User: The target is a PAAR domain-containing protein from Cupriavidus: MKSPIRLGDALEYGGQVTSASPTMKFMSRPLARKGDSALCARHGSTTIAEGNGAFPDQDGRPVAMHHHRCACGCRLISSLQNVHIA

The starting binder is a nanobody: DVQLVESGGGLVQPGGSLRLSCAASGRDFRRYAFGWFRQAPGKEREFVVAIIGDLVGDDAVSLEGRFTISRDNAKNTVYLQINSLRPEDTAVYYCASVNIFYGNAGSRESDYDYWGQGTLVTVSS

In silico complex, binder last:
């Protein structure tokens, strides 16, 4: 069971997601997708490499979920620990 | 457009449980996020919990985890499970929705475009 990643969510070794959907929001923060940008404290600029294909944006880009990885290999950490995909 | 019809309200005793349903009519149920709100007598309508996609939101506010939202995409229905009911939970409960691609499933009434008529929950005192 996984929570979605939103703009500003952390990477496991520091850093944050720096881009997200311009239009999809949950609890007032935009949802991040596969291909969105992040800044990793260890590796610098990177991109989100994974997403949930069952939960795409309007263009078919999968929304990224808790523990999905960036291209640099680091995992994303959702700030929505109490939100679950059924 | 989507139409929302709540059901499942009624009179219950303190400590009991109740499951509310929100039936959504229209195409593309998966295009909508949903929220539950409630309005107690003499009070403003307040946010309870929301869900986006197959994601489940908790009642992260002061409701102590007693409210759980879920959805059944095959039945085009959203549920609110209410446990450990208290007299202060007496309210009309409303289901609301917003398009996930171009909206915010947030805590404000203004975040939602479509509303049901509400279902009354009365907890005896």

How does it sit?

Advisor: Every structure and binding outcome here is computed, not measured. Numbering runs sequentially along each chain, without an antibody scheme.

The binder's CDR3 runs alongside target residues Thr23 to Ser28, making backbone hydrogen bonds through Phe101, Gly103, Asn104 and Ala105. Its CDR2 rests against target Pro4, Phe26, Phe55 and His84.

User: The first step combines V56A, N104I and S107H. Val56 touches target His84, Asn104 hydrogen-bonds to target Met27 and Ser28, and Ser107 grazes that methionine. What happens?

Advisor: Predicted affinity decreases sharply, and no reliable pose emerges. Isoleucine cannot make asparagine's side-chain hydrogen bonds, which may contribute.

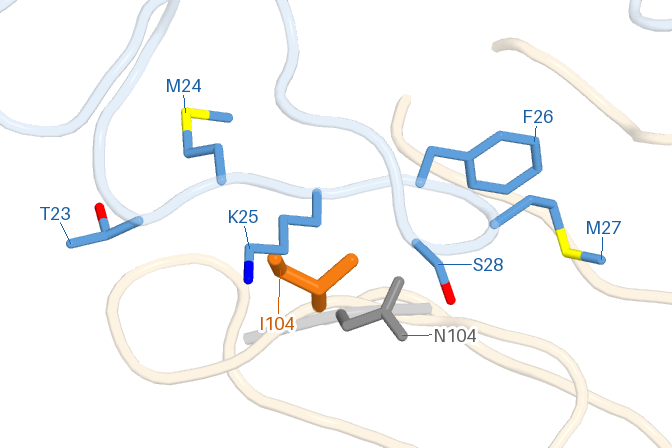
N104I overlaid on the parent's pose near target Thr23 to Ser28, with the old side chain gray, the new one orange and the target blue. In every panel, a dashed line is a polar contact in that particular model; the text goes by what most predictions agree on, which may be fewer bonds.

User: What about D58E alone? Asp58 brushes target Asn82.

Advisor: Predicted affinity is essentially unchanged, so the parent stays. The pose shifts, and Glu58 finds no lasting contact.

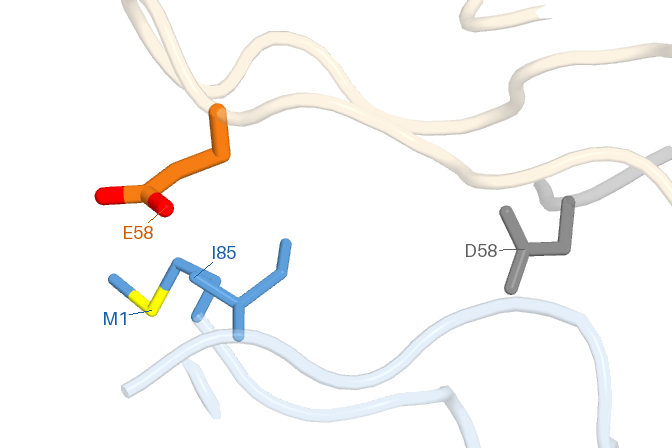
D58E near target Met1 and Ile85, with the old binder overlaid on the new pose.

User: And I52E, Y102N and G103L? Ile52 meets target Phe26 and Phe55, Tyr102 meets target Thr23 and Gln58, and Gly103 pairs with the target backbone at Thr23 and Lys25.

Advisor: The calculation strongly disfavors them and cannot place the binder with confidence. A charge among aromatic rings, a lost tyrosine ring or crowding at 103 could each be responsible.

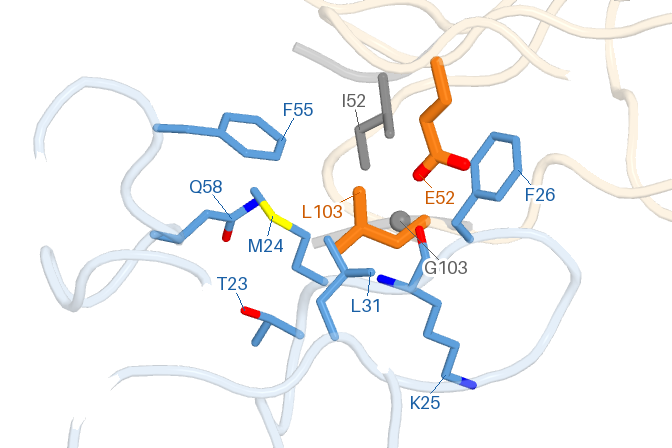
I52E and G103L beside target Thr23, Lys25, Phe26 and Phe55.

User: Next come G53P, G103R and S107Y. Gly53 skims target Phe55, Gly103 makes its backbone bonds, and Ser107 skims target Met27.

Advisor: Predicted affinity falls steeply, with no dependable pose. Arginine may obstruct the backbone pairing, though the other replacements cloud the cause.

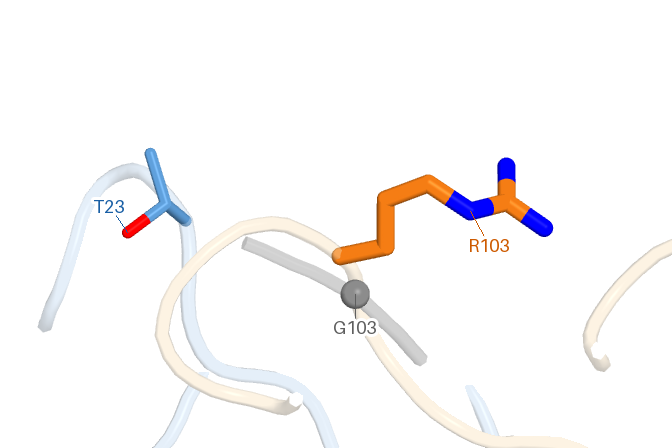
G103R overlaid on the parent's pose near target Thr23.

User: How about G57E, N104H and A105S? Gly57 grazes target Val83, Asn104 bonds to target Met27 and Ser28, and Ala105 pairs with target Lys25 and Met27 while touching Phe26.

Advisor: This set is heavily disfavored by the calculation, and its placement is uncertain. Altering two neighboring hydrogen-bonding residues may unsettle CDR3.

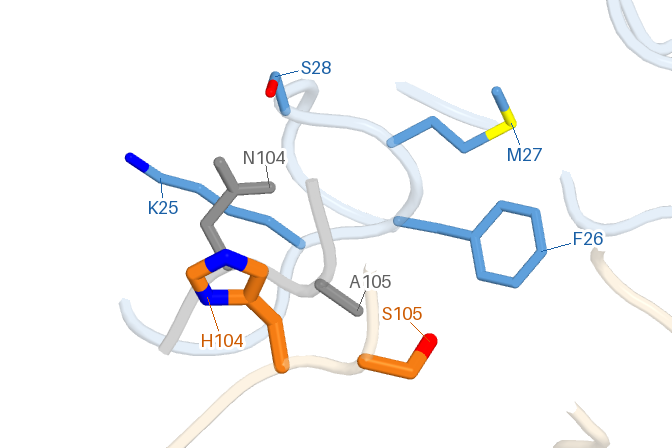
N104H and A105S alongside target Lys25 to Ser28.

User: What does G53W do? Gly53 has only that faint contact with target Phe55.

Advisor: Predicted affinity increases, and this becomes the parent. Trp53 reaches target Met24, Leu31, Phe55, Pro56 and Val63. Its broad ring apparently fills a hydrophobic pocket that glycine leaves empty, outweighing the loss of Ile52's contact with target Phe55 and Phe101's with target Met24.

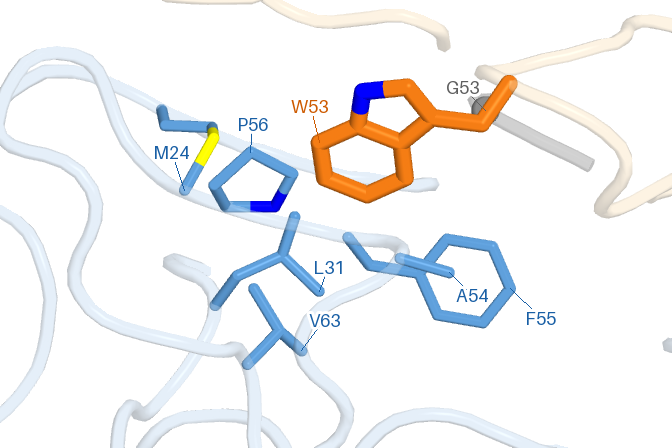
G53W among target Met24, Leu31, Phe55, Pro56 and Val63.

User: Now L55F, F101G and G103Y. Leu55 sits against target Pro4, Phe55, Met65 and Val83. Phe101 bonds to target Thr23 and touches Asp57 and Gln58, while Gly103 pairs with the target backbone.

Advisor: A large decrease in predicted affinity follows, without a trustworthy pose. Removing the ring at 101 and adding bulk at 55 and 103 are all plausible causes.

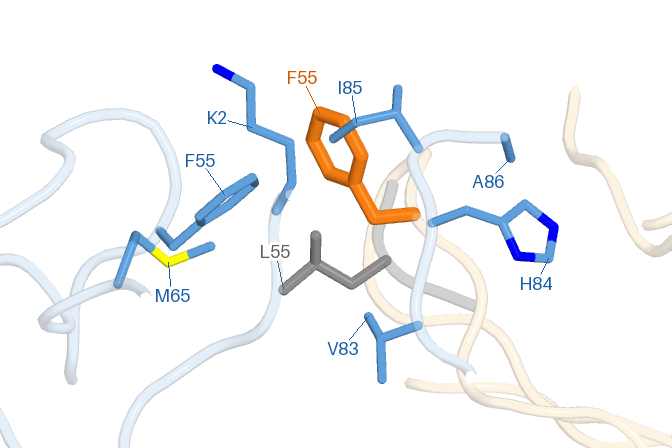
L55F overlaid on the parent's pose near target Phe55, Met65 and Val83.

User: What of G57A, D58E and S107P? Gly57 lightly touches target Phe26, Met27 and Asn82, Asp58 target Asn82 and His84, and Ser107 target Met27.

Advisor: The calculation favors them, and all three carry forward. Ala57 now nestles against target Phe26 and Met27, and Pro107 against that same methionine, while Glu58 stays peripheral. Added nonpolar contact and stiffer loops may explain the gain, but no replacement can be credited individually.

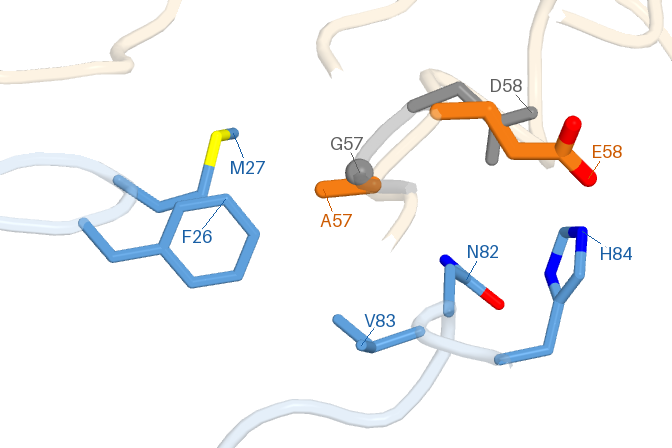
G57A and D58E near target Phe26, Met27, Asn82 and His84.

User: And L55I, V56T and Y102R? Leu55 has its hydrophobic partners, Val56 pairs with target His84 and touches Ala86, and Tyr102 lies against target Thr23 and Gln58.

Advisor: Predicted affinity decreases. Ile55 retains only target Phe55, Thr56 loses the backbone bond, and Arg102 merely brushes target Thr23. Branching next to the backbone may keep isoleucine from matching leucine's reach.

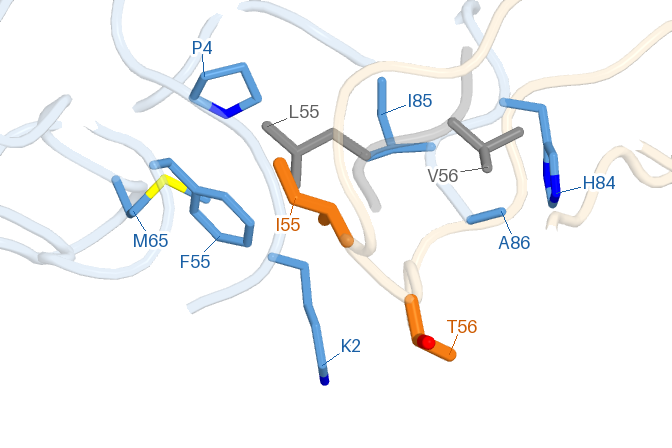
L55I and V56T near target Pro4, Phe55, Met65 and His84.

User: Consider F101N, Y102W and G103N. Those positions contact target Thr23, Lys25, Asp57 and Gln58.

Advisor: They are strongly disfavored by the calculation, which settles on no convincing pose. Changing three consecutive residues probably disrupts CDR3's fit along the target strand.

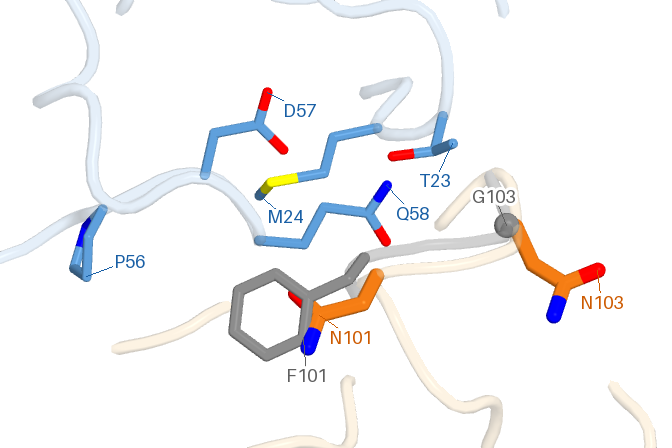
F101N and G103N near target Thr23, Asp57 and Gln58.

User: What about R30S, I52M and V56Y? Arg30 has no stable target contact, Ile52 touches target Phe26, and Val56 meets target His84 and Ala86.

Advisor: Predicted affinity increases, making this the new parent. Met52 adds target Leu31, Tyr56 keeps valine's contacts, and Ser30 stays off the interface. The binder's Glu58 gains target His84 and its Leu63 gains target Asn82, while Leu55 loses target Met65 and Ala60 loses target Asn82. Methionine's longer reach may help, but its share is unresolved.

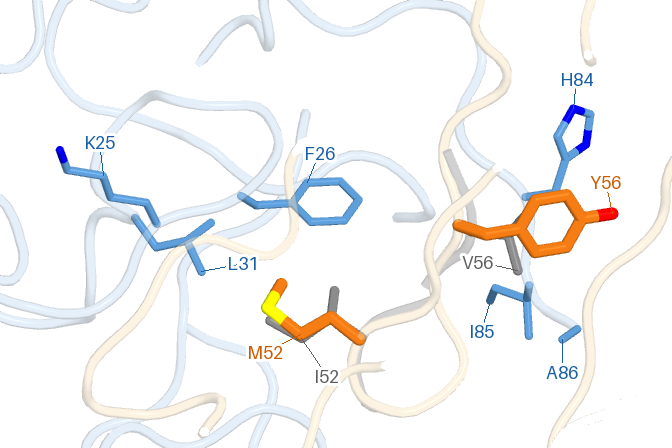
V56Y and I52M near target Phe26, Leu31, His84 and Ala86.

User: Then Y102R, G103P and N104G? Tyr102 touches target Thr23 and Gln58, Gly103 bonds to target Thr23 and Lys25, and Asn104 to target Met27 and Ser28.

Advisor: Predicted affinity drops substantially. Arg102 and Gly104 hardly reach the target, and Pro103 keeps the bond to target Lys25 but not Thr23. Proline has no backbone NH and glycine no side chain, which likely explains the thinner hydrogen-bond network.

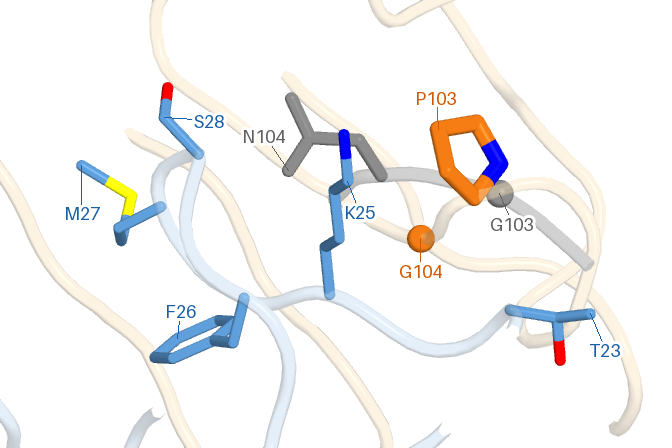
G103P and N104G beside target Thr23, Lys25, Met27 and Ser28.

User: How do W53R, Y56V and Y102E fare? Trp53 fills its pocket, Tyr56 meets target His84 and Ala86, and Tyr102 meets target Thr23 and Gln58.

Advisor: The calculation disfavors them by a wide margin. Arg53 keeps only target Phe55, and Glu102 just skims target Thr23. Val56 preserves tyrosine's contacts, so trading the rings at 53 and 102 for charges is the likelier problem.

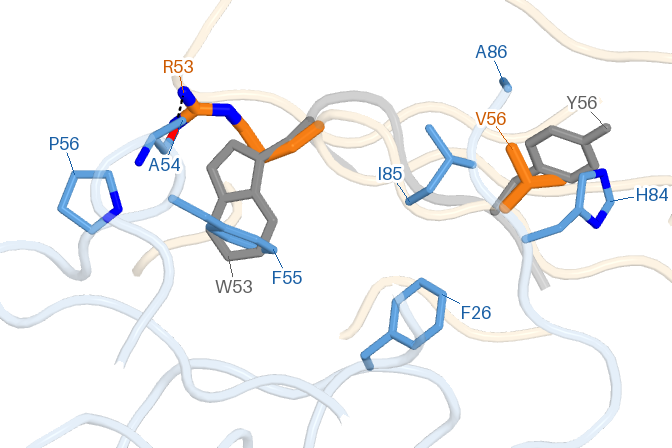
Y56V and W53R near target Phe55, Pro56, His84 and Ala86.

User: And G103F by itself? Gly103 pairs with the backbone of target Thr23 and Lys25.

Advisor: This single replacement greatly decreases predicted affinity. Both backbone bonds vanish, Tyr102 loses target Thr23 and Gln58, and Trp53 loses target Pro56. The close strand pairing seems to need glycine's small size or flexibility, consistent with every other variant here.

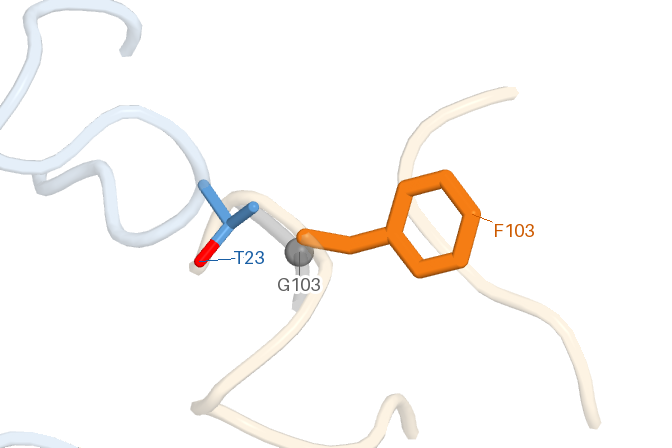
G103F beside target Thr23.

User: What about D54Y, Y102L and G106I? Asp54 makes a backbone bond with target Ala86, Tyr102 touches target Thr23 and Gln58, and Gly106 grazes target Met27.

Advisor: Predicted affinity is far lower, and the pose is unresolved. Without reliable contacts, the cause remains open.

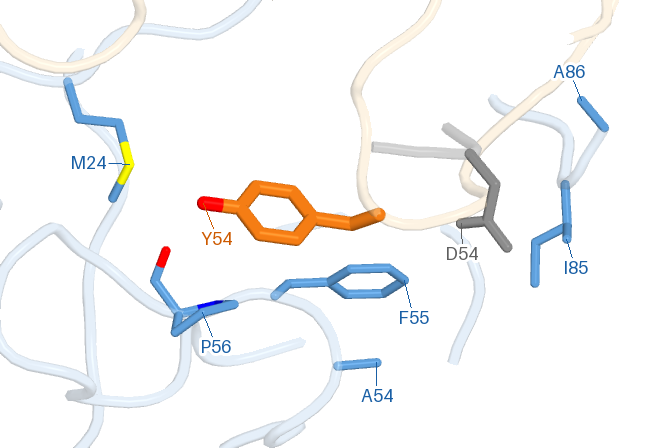
D54Y overlaid on the parent's pose near target Phe55, Ile85 and Ala86.

User: And D54P, Y56W and F101L? Asp54 and Tyr56 pair with target Ala86 and His84, respectively, while Phe101 meets target Thr23, Asp57 and Gln58.

Advisor: The combination is strongly disfavored by the calculation. Pro54 loses steady contact, and Trp56 moves to target Pro4, Phe26 and Leu31, so both backbone bonds disappear. Leu101 keeps phenylalanine's contacts, which suggests that the damage lies in CDR2.

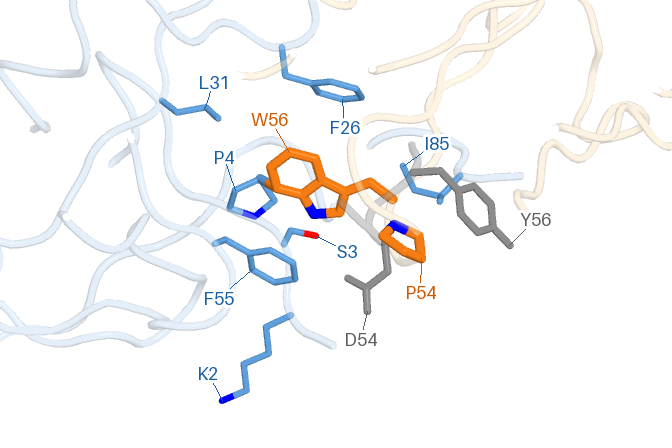
Y56W and D54P near target Pro4, Phe26, Leu31 and Ile85.

User: Which design is best overall?

Advisor: The one carrying R30S, I52M, G53W, V56Y, G57A, D58E and S107P, with a confidently modelled interface and far higher predicted affinity than the start: DVQLVESGGGLVQPGGSLRLSCAASGRDFSRYAFGWFRQAPGKEREFVVAIMWDLYAEDAVSLEGRFTISRDNAKNTVYLQINSLRPEDTAVYYCASVNIFYGNAGPRESDYDYWGQGTLVTVSS

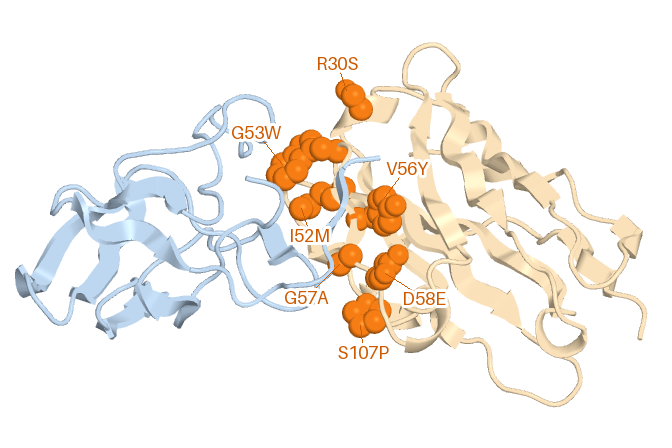
The final complex, with the target pale blue, the binder pale orange and side chains that differ from the start as orange spheres.

User: What does this target want from a binder?

Advisor: The predictions favor backbone pairing along two target strands, with hydrophobic packing between them. In CDR3, that means glycine at 103, with Asn104 and Ala105 continuing the bonds along target Thr23 to Ser28. Phe101 and Tyr102 are worth keeping, though neither is changed alone. In CDR2, Asp54, Tyr56 and Glu58 pair with target Ala86, His84 and Asn82.

The clearest gain is tryptophan at 53, against target Met24, Leu31, Phe55, Pro56 and Val63. Nonpolar Met52, Leu55 and Ala57 extend that packing, and Pro107 accompanies a favored step. Avoid any side chain at 103 and, on evidence from combined replacements, charges at 52, 53 or 102, proline at 54, and losing Asn104's hydrogen bonds.